Target: HTH iclR-type domain-containing protein, from Halobacteria, residues counted from the first one shown: MTEQPTHQTAVETDHYAEEAPLTYLFGDSARVKIIGAFISERGRDISVSEVSRLAGVARSTVYNNIDTLERLDVIKHTRDIEGGHSPLYQFNDDSELGELLYRLEGVSLQKLIDEDYLG
Starting binder, a nanobody, also counted straight along the chain: QVQLVESGGGSVQAGGSLRLSCAASGSISYGYVVGWFRQAPGKEREGVAALFIQPGVTYYADSVKGRFTVSLDNAKNTVYLQMNSLKPEDTALYYCAAKRYAYKGVLVPEKYAYWGQGTQVTVSA

Computed backbone of the complex, before any changes:
């Protein structure tokens, strides 16, 4: 038995949050996709550039949404890198809104699987 | 990067049980899906089951639903495939694989970036 499709042909895709479970409930607006990116990266400090890549939206779009999500405690600013020029954020599952969004994503994913939406 | 090693394969009579293990040598805690695949002689590799590490949701091919269960031991960084009520048709080389979280292509081998070497499961009539 030989090696199957490998790392060389299956480079990790960067934009998987474009089709996050919450988009099935709320539509695929940039904000919903950005929330999906943060949920999928729960526990990691991620940059605006990384969110842009994961959500498949422009960096400027991420900036337009970050302030509101932070003020609502859905995400939190955790630290800066590169001398303060690159803020990092993390999904805030310690907040009530964060906790509920995380549970909603899980339930939504399970329902999509149960209804064979994912193939 | 992630390295995966399967173990637990063997021979068993129909109706028996086996538990496969997939030990990971890199972090698979966040943003990963772990899938189990199998390939019988002369057949295409097919998806068996998958675990979305977060939020801990499982997905099964129809042929194994109700008989196979995927679970995670986070402390050991190991995913298990519990196979109950085994049938001769389950005979195959079983692989674990991992990809970054993307809910499409859950049981599509070409979507997976990291692969183990496989462990043989043989179910005799």
């Amino acid at each position: 038995m030989t090696e199957q499709p490998t790392h060389q042909t299956a480079v990790e895709t960067d934009h998987y949050a474009e089709e996050a479970p919450l988009t099935y409930l709320f539509g695929d607006s940039a904000r919903v996709k950005i929330i999906g990116a943060f949920i999928s990266e729960r526990g990691r400090d991620i940059s605006v550039s990384e969110v842009s890549r994961l959500a498949g939206v422009a960096r400027s779009t991420v900036y337009n949404n970050i302030d509101t999500l932070e003020r609502l405690d859905v995400i939190k600013h955790t630290r800066d890198i590169e001398g303060g020029h690159s803020p990092l954020y993390q999904f805030n599952d310690d907040s009530e809104l964060g906790e509920l969004l995380y549970r909603l994503e899980g339930v939504s994913l399970q329902k999509l699987i149960d209804e064979d939406y994912l193939g | 990067q992630v390295q995966l090693v399967e173990s637990g394969g063997g021979s068993v009579q129909a109706g028996g049980s086996l538990r496969l293990s997939c030990a990971a040598s890199g972090s698979i805690s966040y943003g990963y899906v772990v899938g189990w695949f199998r390939q019988a002689p002369g057949k295409e590799r097919e998806g068996v089951a998958a675990l979305f590490i977060q939020p801990g949701v499982t997905y099964y091919a129809d042929s194994v639903k109700g008989r196979f269960t995927v679970s995670l031991d986070n402390a050991k960084n190991t995913v298990y495939l519990q196979m109950n009520s085994l049938k001769p048709e389950d005979t195959a080389l079983y692989y674990c694989a991992a990809k970054r979280y993307a809910y499409k292509g859950v049981l599509v081998p070409e979507k997976y970036a990291y692969w183990g070497q496989g462990t043989q499961v043989t179910v005799s009539a």

Nobody has measured binding here; every structure and every effect described below is computed by a structure prediction model.

Problem: Begin in the second binding loop (CDR2), where the binder's V57 lies against L109 and Q110 of the target. The edit is V57I, which adds one carbon to a greasy side chain. Rate V57I: helps, hurts, or neutral?

Solution: Hurts, by prediction. The model finds no placement for I57 that it trusts, so there are no new contacts to compare. Perhaps the extra carbon crowds a spot that valine fits, but that is only an inference. The parent sequence keeps V57.

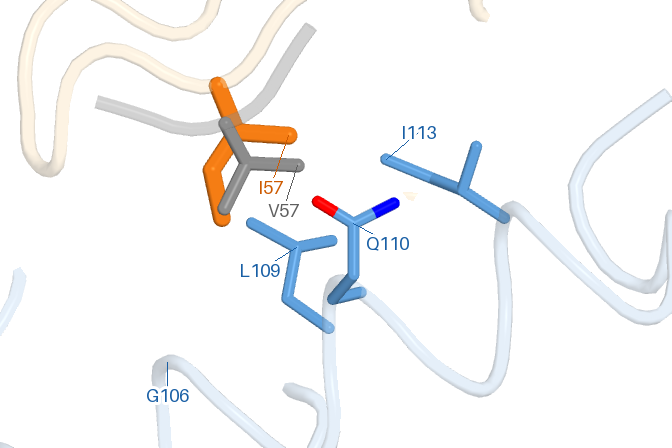
Close-up of V57I, with the old side chain in gray, the new one in orange and the target's G106, L109, Q110 and I113 in blue. In every panel, a dashed line is a polar contact in that particular model; the discussion ignores those that don't recur across predictions.

Problem: Now go to the far end of the third loop (CDR3). The binder's Y114 rests on the target's E12, while its neighbour Y112 has no lasting contact with the target. The edit is Y112R/Y114M. In which direction does Y112R/Y114M push binding?

Solution: Sharply downward, the model predicts. Again the variant's pose is too uncertain to read contacts from, so the cause stays open. Losing two aromatic rings may unsettle the loop, and the two edits can't be told apart. Both tyrosines stay.

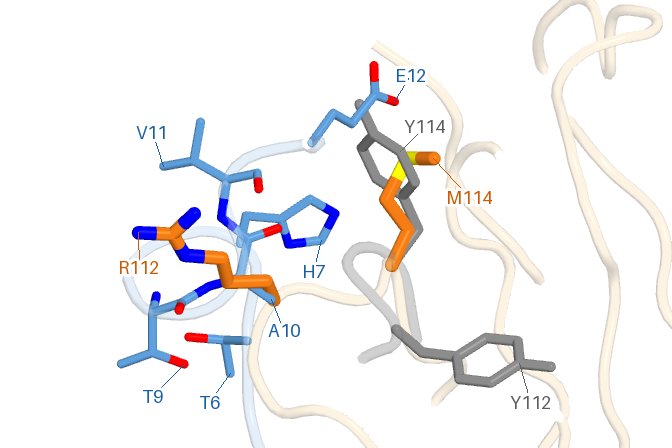
Close-up of Y112R/Y114M, with the target's T6, H7, T9, A10, V11 and E12 drawn.

Problem: Turn to the first loop (CDR1). The binder's G31 has no side chain, and its backbone hydrogen-bonds to the backbone of the target's S40. The edit G31R puts a long, positively charged side chain there. Would the G31R variant outcompete the parent sequence for the target?

Solution: Yes, plausibly it would, and by a wide predicted margin. R31 forms a salt bridge with the target's D14, and the binder resettles: Q54 now hydrogen-bonds to the target's Y102, and Y59 reaches Y117. The likely reason is opposite charges meeting at D14. G31R joins the parent sequence.

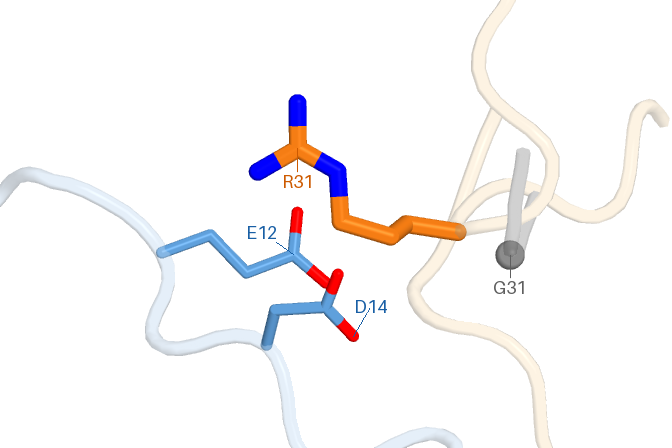
Close-up of G31R, with the target's E12 and D14 drawn.

Problem: This step changes two loops at once. In the parent sequence, the binder's Y30 (CDR1) packs against the target's S40 and E41, and its Y101 (CDR3) against Y16 and P21. The edit is Y30T/Y101H. Will Y30T/Y101H let the binder engage the target more strongly?

Solution: No, far less strongly, according to the model. T30's side chain does hydrogen-bond to the backbone of the target's R42, but H101 only grazes Y16 and S40. A likely reason is that histidine's smaller, more polar ring covers less of the surface than tyrosine's. Still, the edits came as a pair, so the blame can't be assigned. Neither is kept.

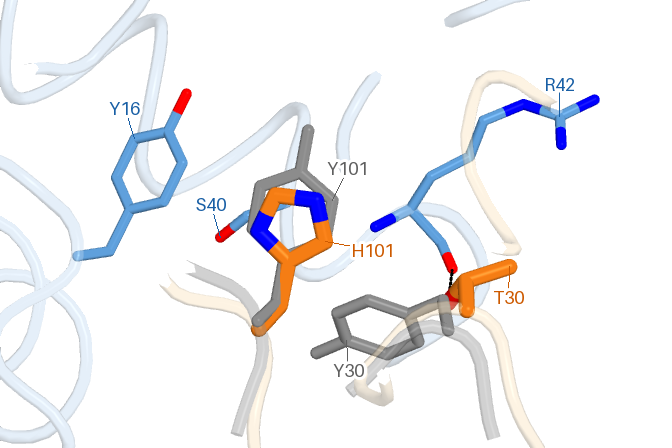
Close-up of Y30T/Y101H, with the target's Y16, S40 and R42 drawn.

Problem: Take position 30 alone. The binder's Y30 still packs against the target's S40 and E41, and the edit Y30G removes that side chain entirely. What's the verdict on Y30G?

Solution: Favourable: predicted binding improves. G30's backbone now hydrogen-bonds to the backbone of S40, and elsewhere the side chain of the binder's Y101 gains a hydrogen bond to the backbone of the target's E19. Probably, with no bulky ring in the way, the loop can sit closer. Y30G joins the parent sequence.

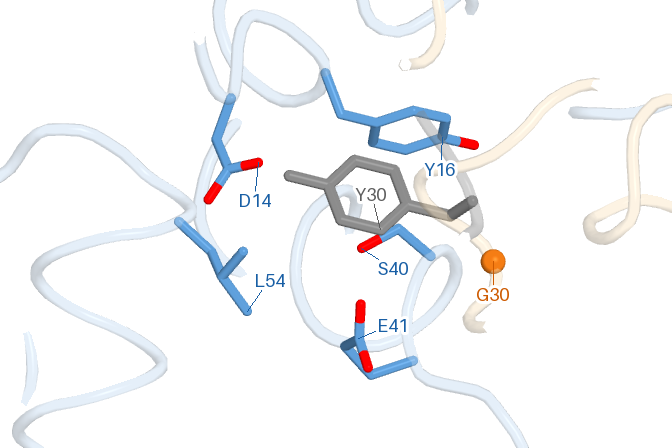
Close-up of Y30G, with the target's D14, Y16, S40, E41 and L54 drawn.

Problem: The binder's R31 has its salt bridge with the target's D14 and packs on L54, but it also lies near R53, a target residue of the same charge. In CDR3, the binder's L107 has no steady contact with the target. The edit is R31G/L107F, which restores the original glycine at 31. Rate R31G/L107F: helps, hurts, or neutral?

Solution: Helps, the model expects. G31 merely brushes S40, while F107 packs on the target's Y117. The binder's Y59 also picks up Q110 and D114, the latter with a hydrogen bond. One ring meeting another at Y117 is a plausible source of the gain, though this pairing cannot prove it. Both edits are carried forward.

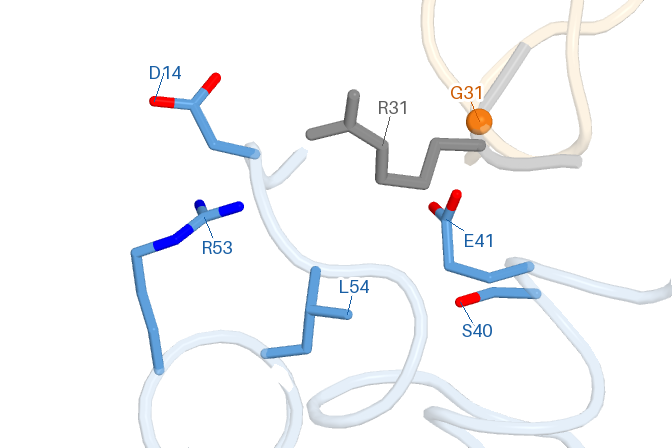
Close-up of R31G/L107F, with the target's D14, S40, E41, R53 and L54 drawn.

Problem: Back to the middle of the interface. The binder's Y101 packs on the target's Y16, E19 and L109, and its side chain hydrogen-bonds to E19's backbone. The edit Y101I swaps the ring for a branched, greasy chain. In which direction does Y101I push binding?

Solution: Strongly downward in the prediction. I101 keeps only Y16, and the pose moves. Isoleucine's side chain cannot hydrogen-bond, which likely explains part of the loss. Y101 stays.

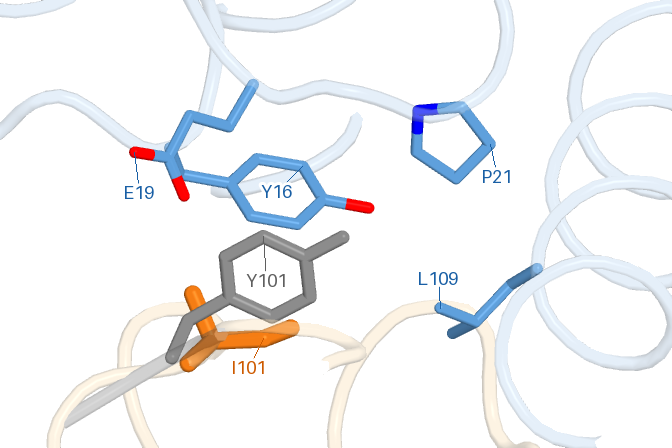
Close-up of Y101I, with the target's Y16, E19, P21 and L109 drawn.

Problem: Same position, different chemistry. With Y101 again touching the target's Y16, E19 and L109, the edit Y101R offers a positive charge to an acidic neighbourhood. Would the Y101R variant outcompete the parent sequence for the target?

Solution: No, plausibly it would lose. R101 does make a salt bridge with the target's E105, and the binder's Y103 gains a hydrogen bond to Y24. Yet the packing on Y16, E19 and L109 is gone, and one charge pair probably doesn't repay the loss of the ring. The parent sequence is unchanged.

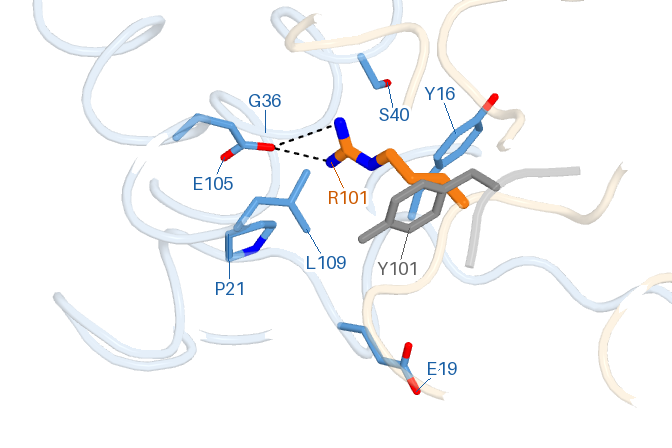
Close-up of Y101R, with the target's Y16, E19, P21, G36, S40, E105 and L109 drawn.

Problem: Farther along CDR3, the binder's K104 packs against the target's D116. The edit K104F replaces a positive charge with an aromatic ring. Will K104F let the binder engage the target more strongly?

Solution: No, much less strongly, by prediction. F104 packs on the target's E19 and L118, but the pose shifts, and the binder's P55 loses its contact with E105 and its backbone hydrogen bond to Y102. The likely reason is charge: lysine suits acidic D116, and phenylalanine has none to offer. K104 remains.

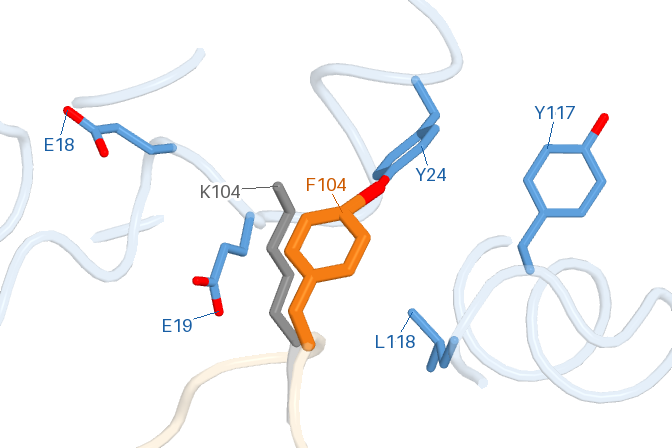
Close-up of K104F, with the target's E18, E19, Y24, Y117 and L118 drawn.

Problem: Two CDR3 neighbours change together. The binder's Y103 packs on the target's Y24, L112 and D116, and the backbone of its G105 hydrogen-bonds to D116. The edit is Y103F/G105R. What's the verdict on Y103F/G105R?

Solution: Unfavourable, with much weaker predicted binding. F103 finds plenty to touch (E19, A20, P21, L109 and L118), but R105 hardly meets L118, and the binder's F52 loses I113. Arginine's bulk may not fit where a glycine sat close to the target. The pair leaves each edit's share unknown, and neither is kept.

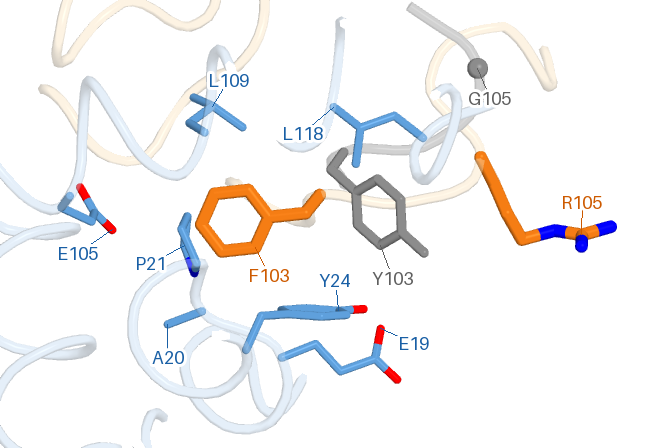
Close-up of Y103F/G105R, with the target's E19, A20, P21, Y24, E105, L109 and L118 drawn.

Problem: The binder's F107 packs on the target's Y117. The edit F107L puts back the starting leucine, this time with nothing else altered. Rate F107L: helps, hurts, or neutral?

Solution: Hurts, and badly, in the model's view. L107 has no steady contact with the target, and the binder's Y59 loses both Q110 and D114. Leucine lacks the flat aromatic face that likely suits Y117. In this background, then, the phenylalanine matters on its own. F107 stays.

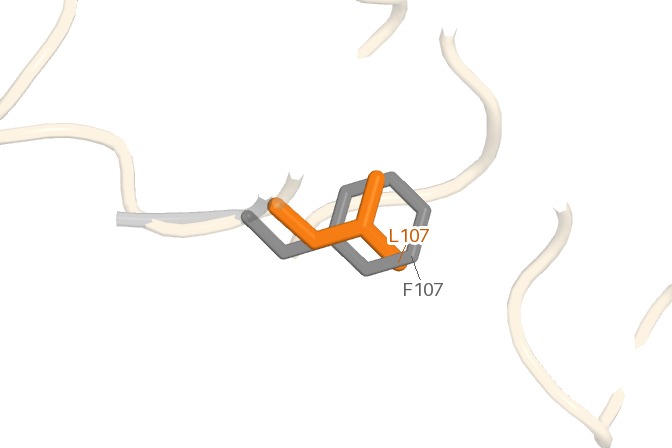
Close-up of F107L, where no target residue lies close enough to be drawn.

Problem: The binder's Y103 packs on the target's Y24, L112 and D116. The edit Y103G strips the side chain away. In which direction does Y103G push binding?

Solution: Steeply downward, the model predicts. G103's backbone does hydrogen-bond to the target's E19, and the binder's G31 regains its backbone bond with S40. But all the packing at 103 has vanished, and glycine, having no side chain, probably cannot replace it. Y103 stays.

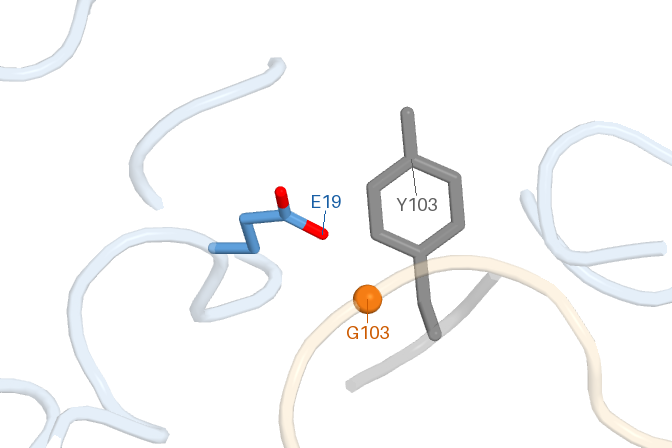
Close-up of Y103G, with the target's E19 drawn.

Problem: Return to F107 and its contact with the target's Y117. The edit F107P brings in a small, rigid ring that is not aromatic. Would the F107P variant outcompete the parent sequence for the target?

Solution: No, plausibly it would lose heavily. P107 lands on the target's G119 instead of Y117, and the whole pose shifts. As with leucine, the likely fault is the missing aromatic ring. F107 is retained.

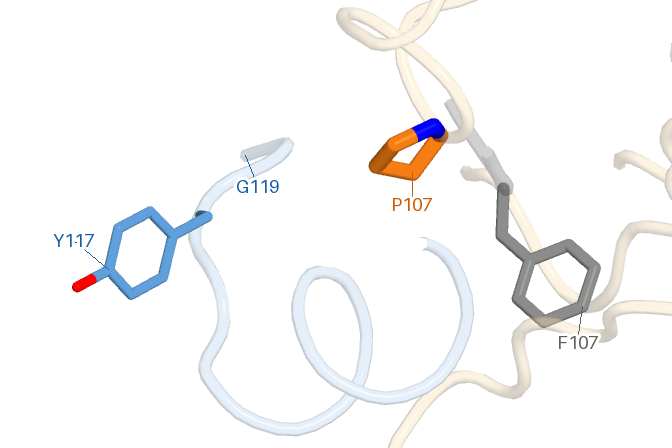
Close-up of F107P, with the target's Y117 and G119 drawn.

Problem: Near the start of CDR3, the side chain of the binder's R100 hydrogen-bonds to the backbone of the target's D14. The edit R100L exchanges it for a greasy chain. Will R100L let the binder engage the target more strongly?

Solution: No, far less strongly, by computation. L100 just skims the target's V11, and the neighbouring Y101 loses its hydrogen bond to E19's backbone. Leucine's side chain can neither hydrogen-bond nor carry charge, a probable reason for the drop. R100 stays.

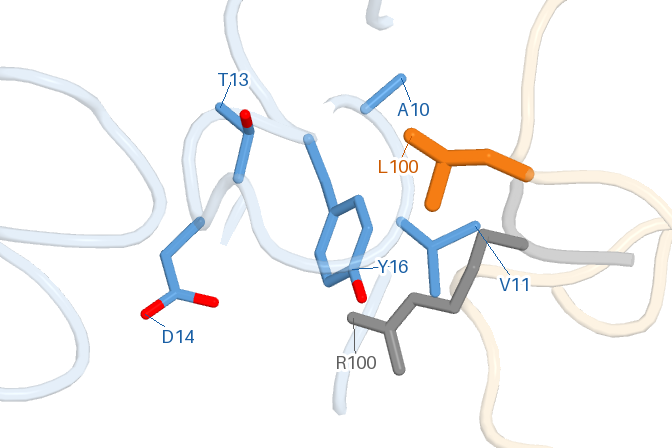
Close-up of R100L, with the target's A10, V11, T13, D14 and Y16 drawn.

Problem: One more look at the binder's Y103, which packs on the target's Y24, L112 and D116. The edit Y103F, now by itself, keeps the ring and removes only the hydroxyl. What's the verdict on Y103F?

Solution: Unfavourable, with weaker predicted binding. Oddly, F103 keeps all three contacts and adds E19, so its own contacts don't explain the result. The loss may lie elsewhere: the binder's Y101 gives up its hydrogen bond to E19's backbone, and Y59 lets go of Q110. Y103 stays.

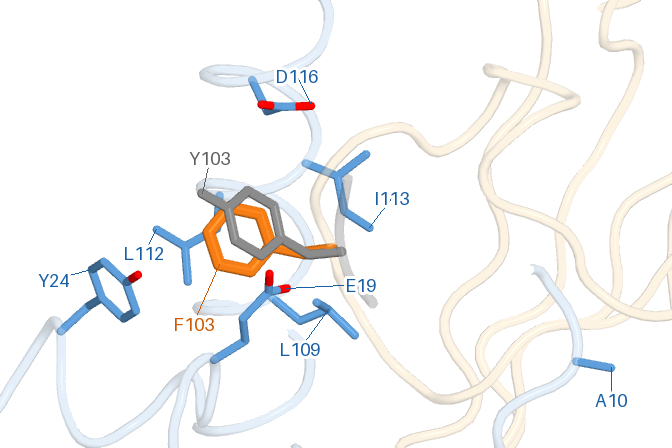
Close-up of Y103F, with the target's A10, E19, Y24, L109, L112, I113 and D116 drawn.

The best design overall is therefore the parent sequence left by R31G/L107F. It differs from the start by Y30G/L107F, and the model ranks it far ahead of that start: QVQLVESGGGSVQAGGSLRLSCAASGSISGGYVVGWFRQAPGKEREGVAALFIQPGVTYYADSVKGRFTVSLDNAKNTVYLQMNSLKPEDTALYYCAAKRYAYKGVFVPEKYAYWGQGTQVTVSA

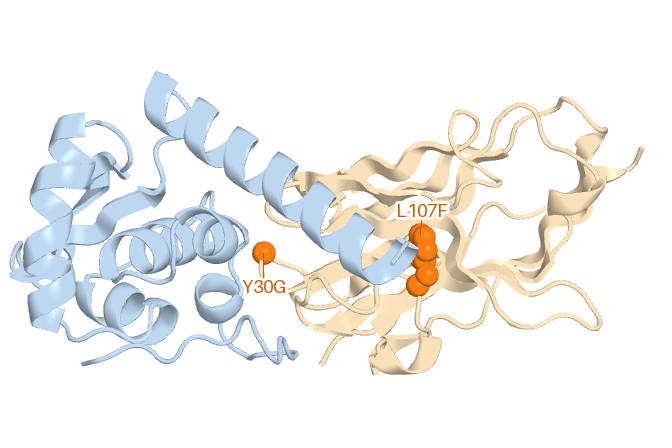
The whole final complex, with the target in pale blue, the binder in pale orange and the side chains that differ from the start as orange spheres.

So what does this target want from a binder? The predictions favor a CDR3 that presents aromatic rings and positive charges to a surface rich in both tyrosines and acids. Position 101 wants tyrosine: isoleucine and arginine both lose, and histidine fell in a paired edit. Position 103 also wants tyrosine, since phenylalanine is worse and glycine much worse. Position 107 wants phenylalanine facing the target's Y117, not leucine or proline. Position 100 favors arginine over leucine, and 104 favors lysine over phenylalanine.

In CDR1, glycine at 30 is favored over tyrosine. Position 31 depends on its surroundings: arginine helped greatly beside Y30, yet glycine returned in a winning pair. In CDR2, V57 is better left unenlarged; F52, Q54, P55 and Y59 make many of the modelled contacts but were never varied.

What to avoid? Trading away the CDR3 rings, even for a new salt bridge, and dropping the positive charges at 100 and 104. Be wary, too, of bulk at G105 and of changing Y112 and Y114, though those warnings rest on paired edits. A new contact alone is no guarantee: several losing variants gained some.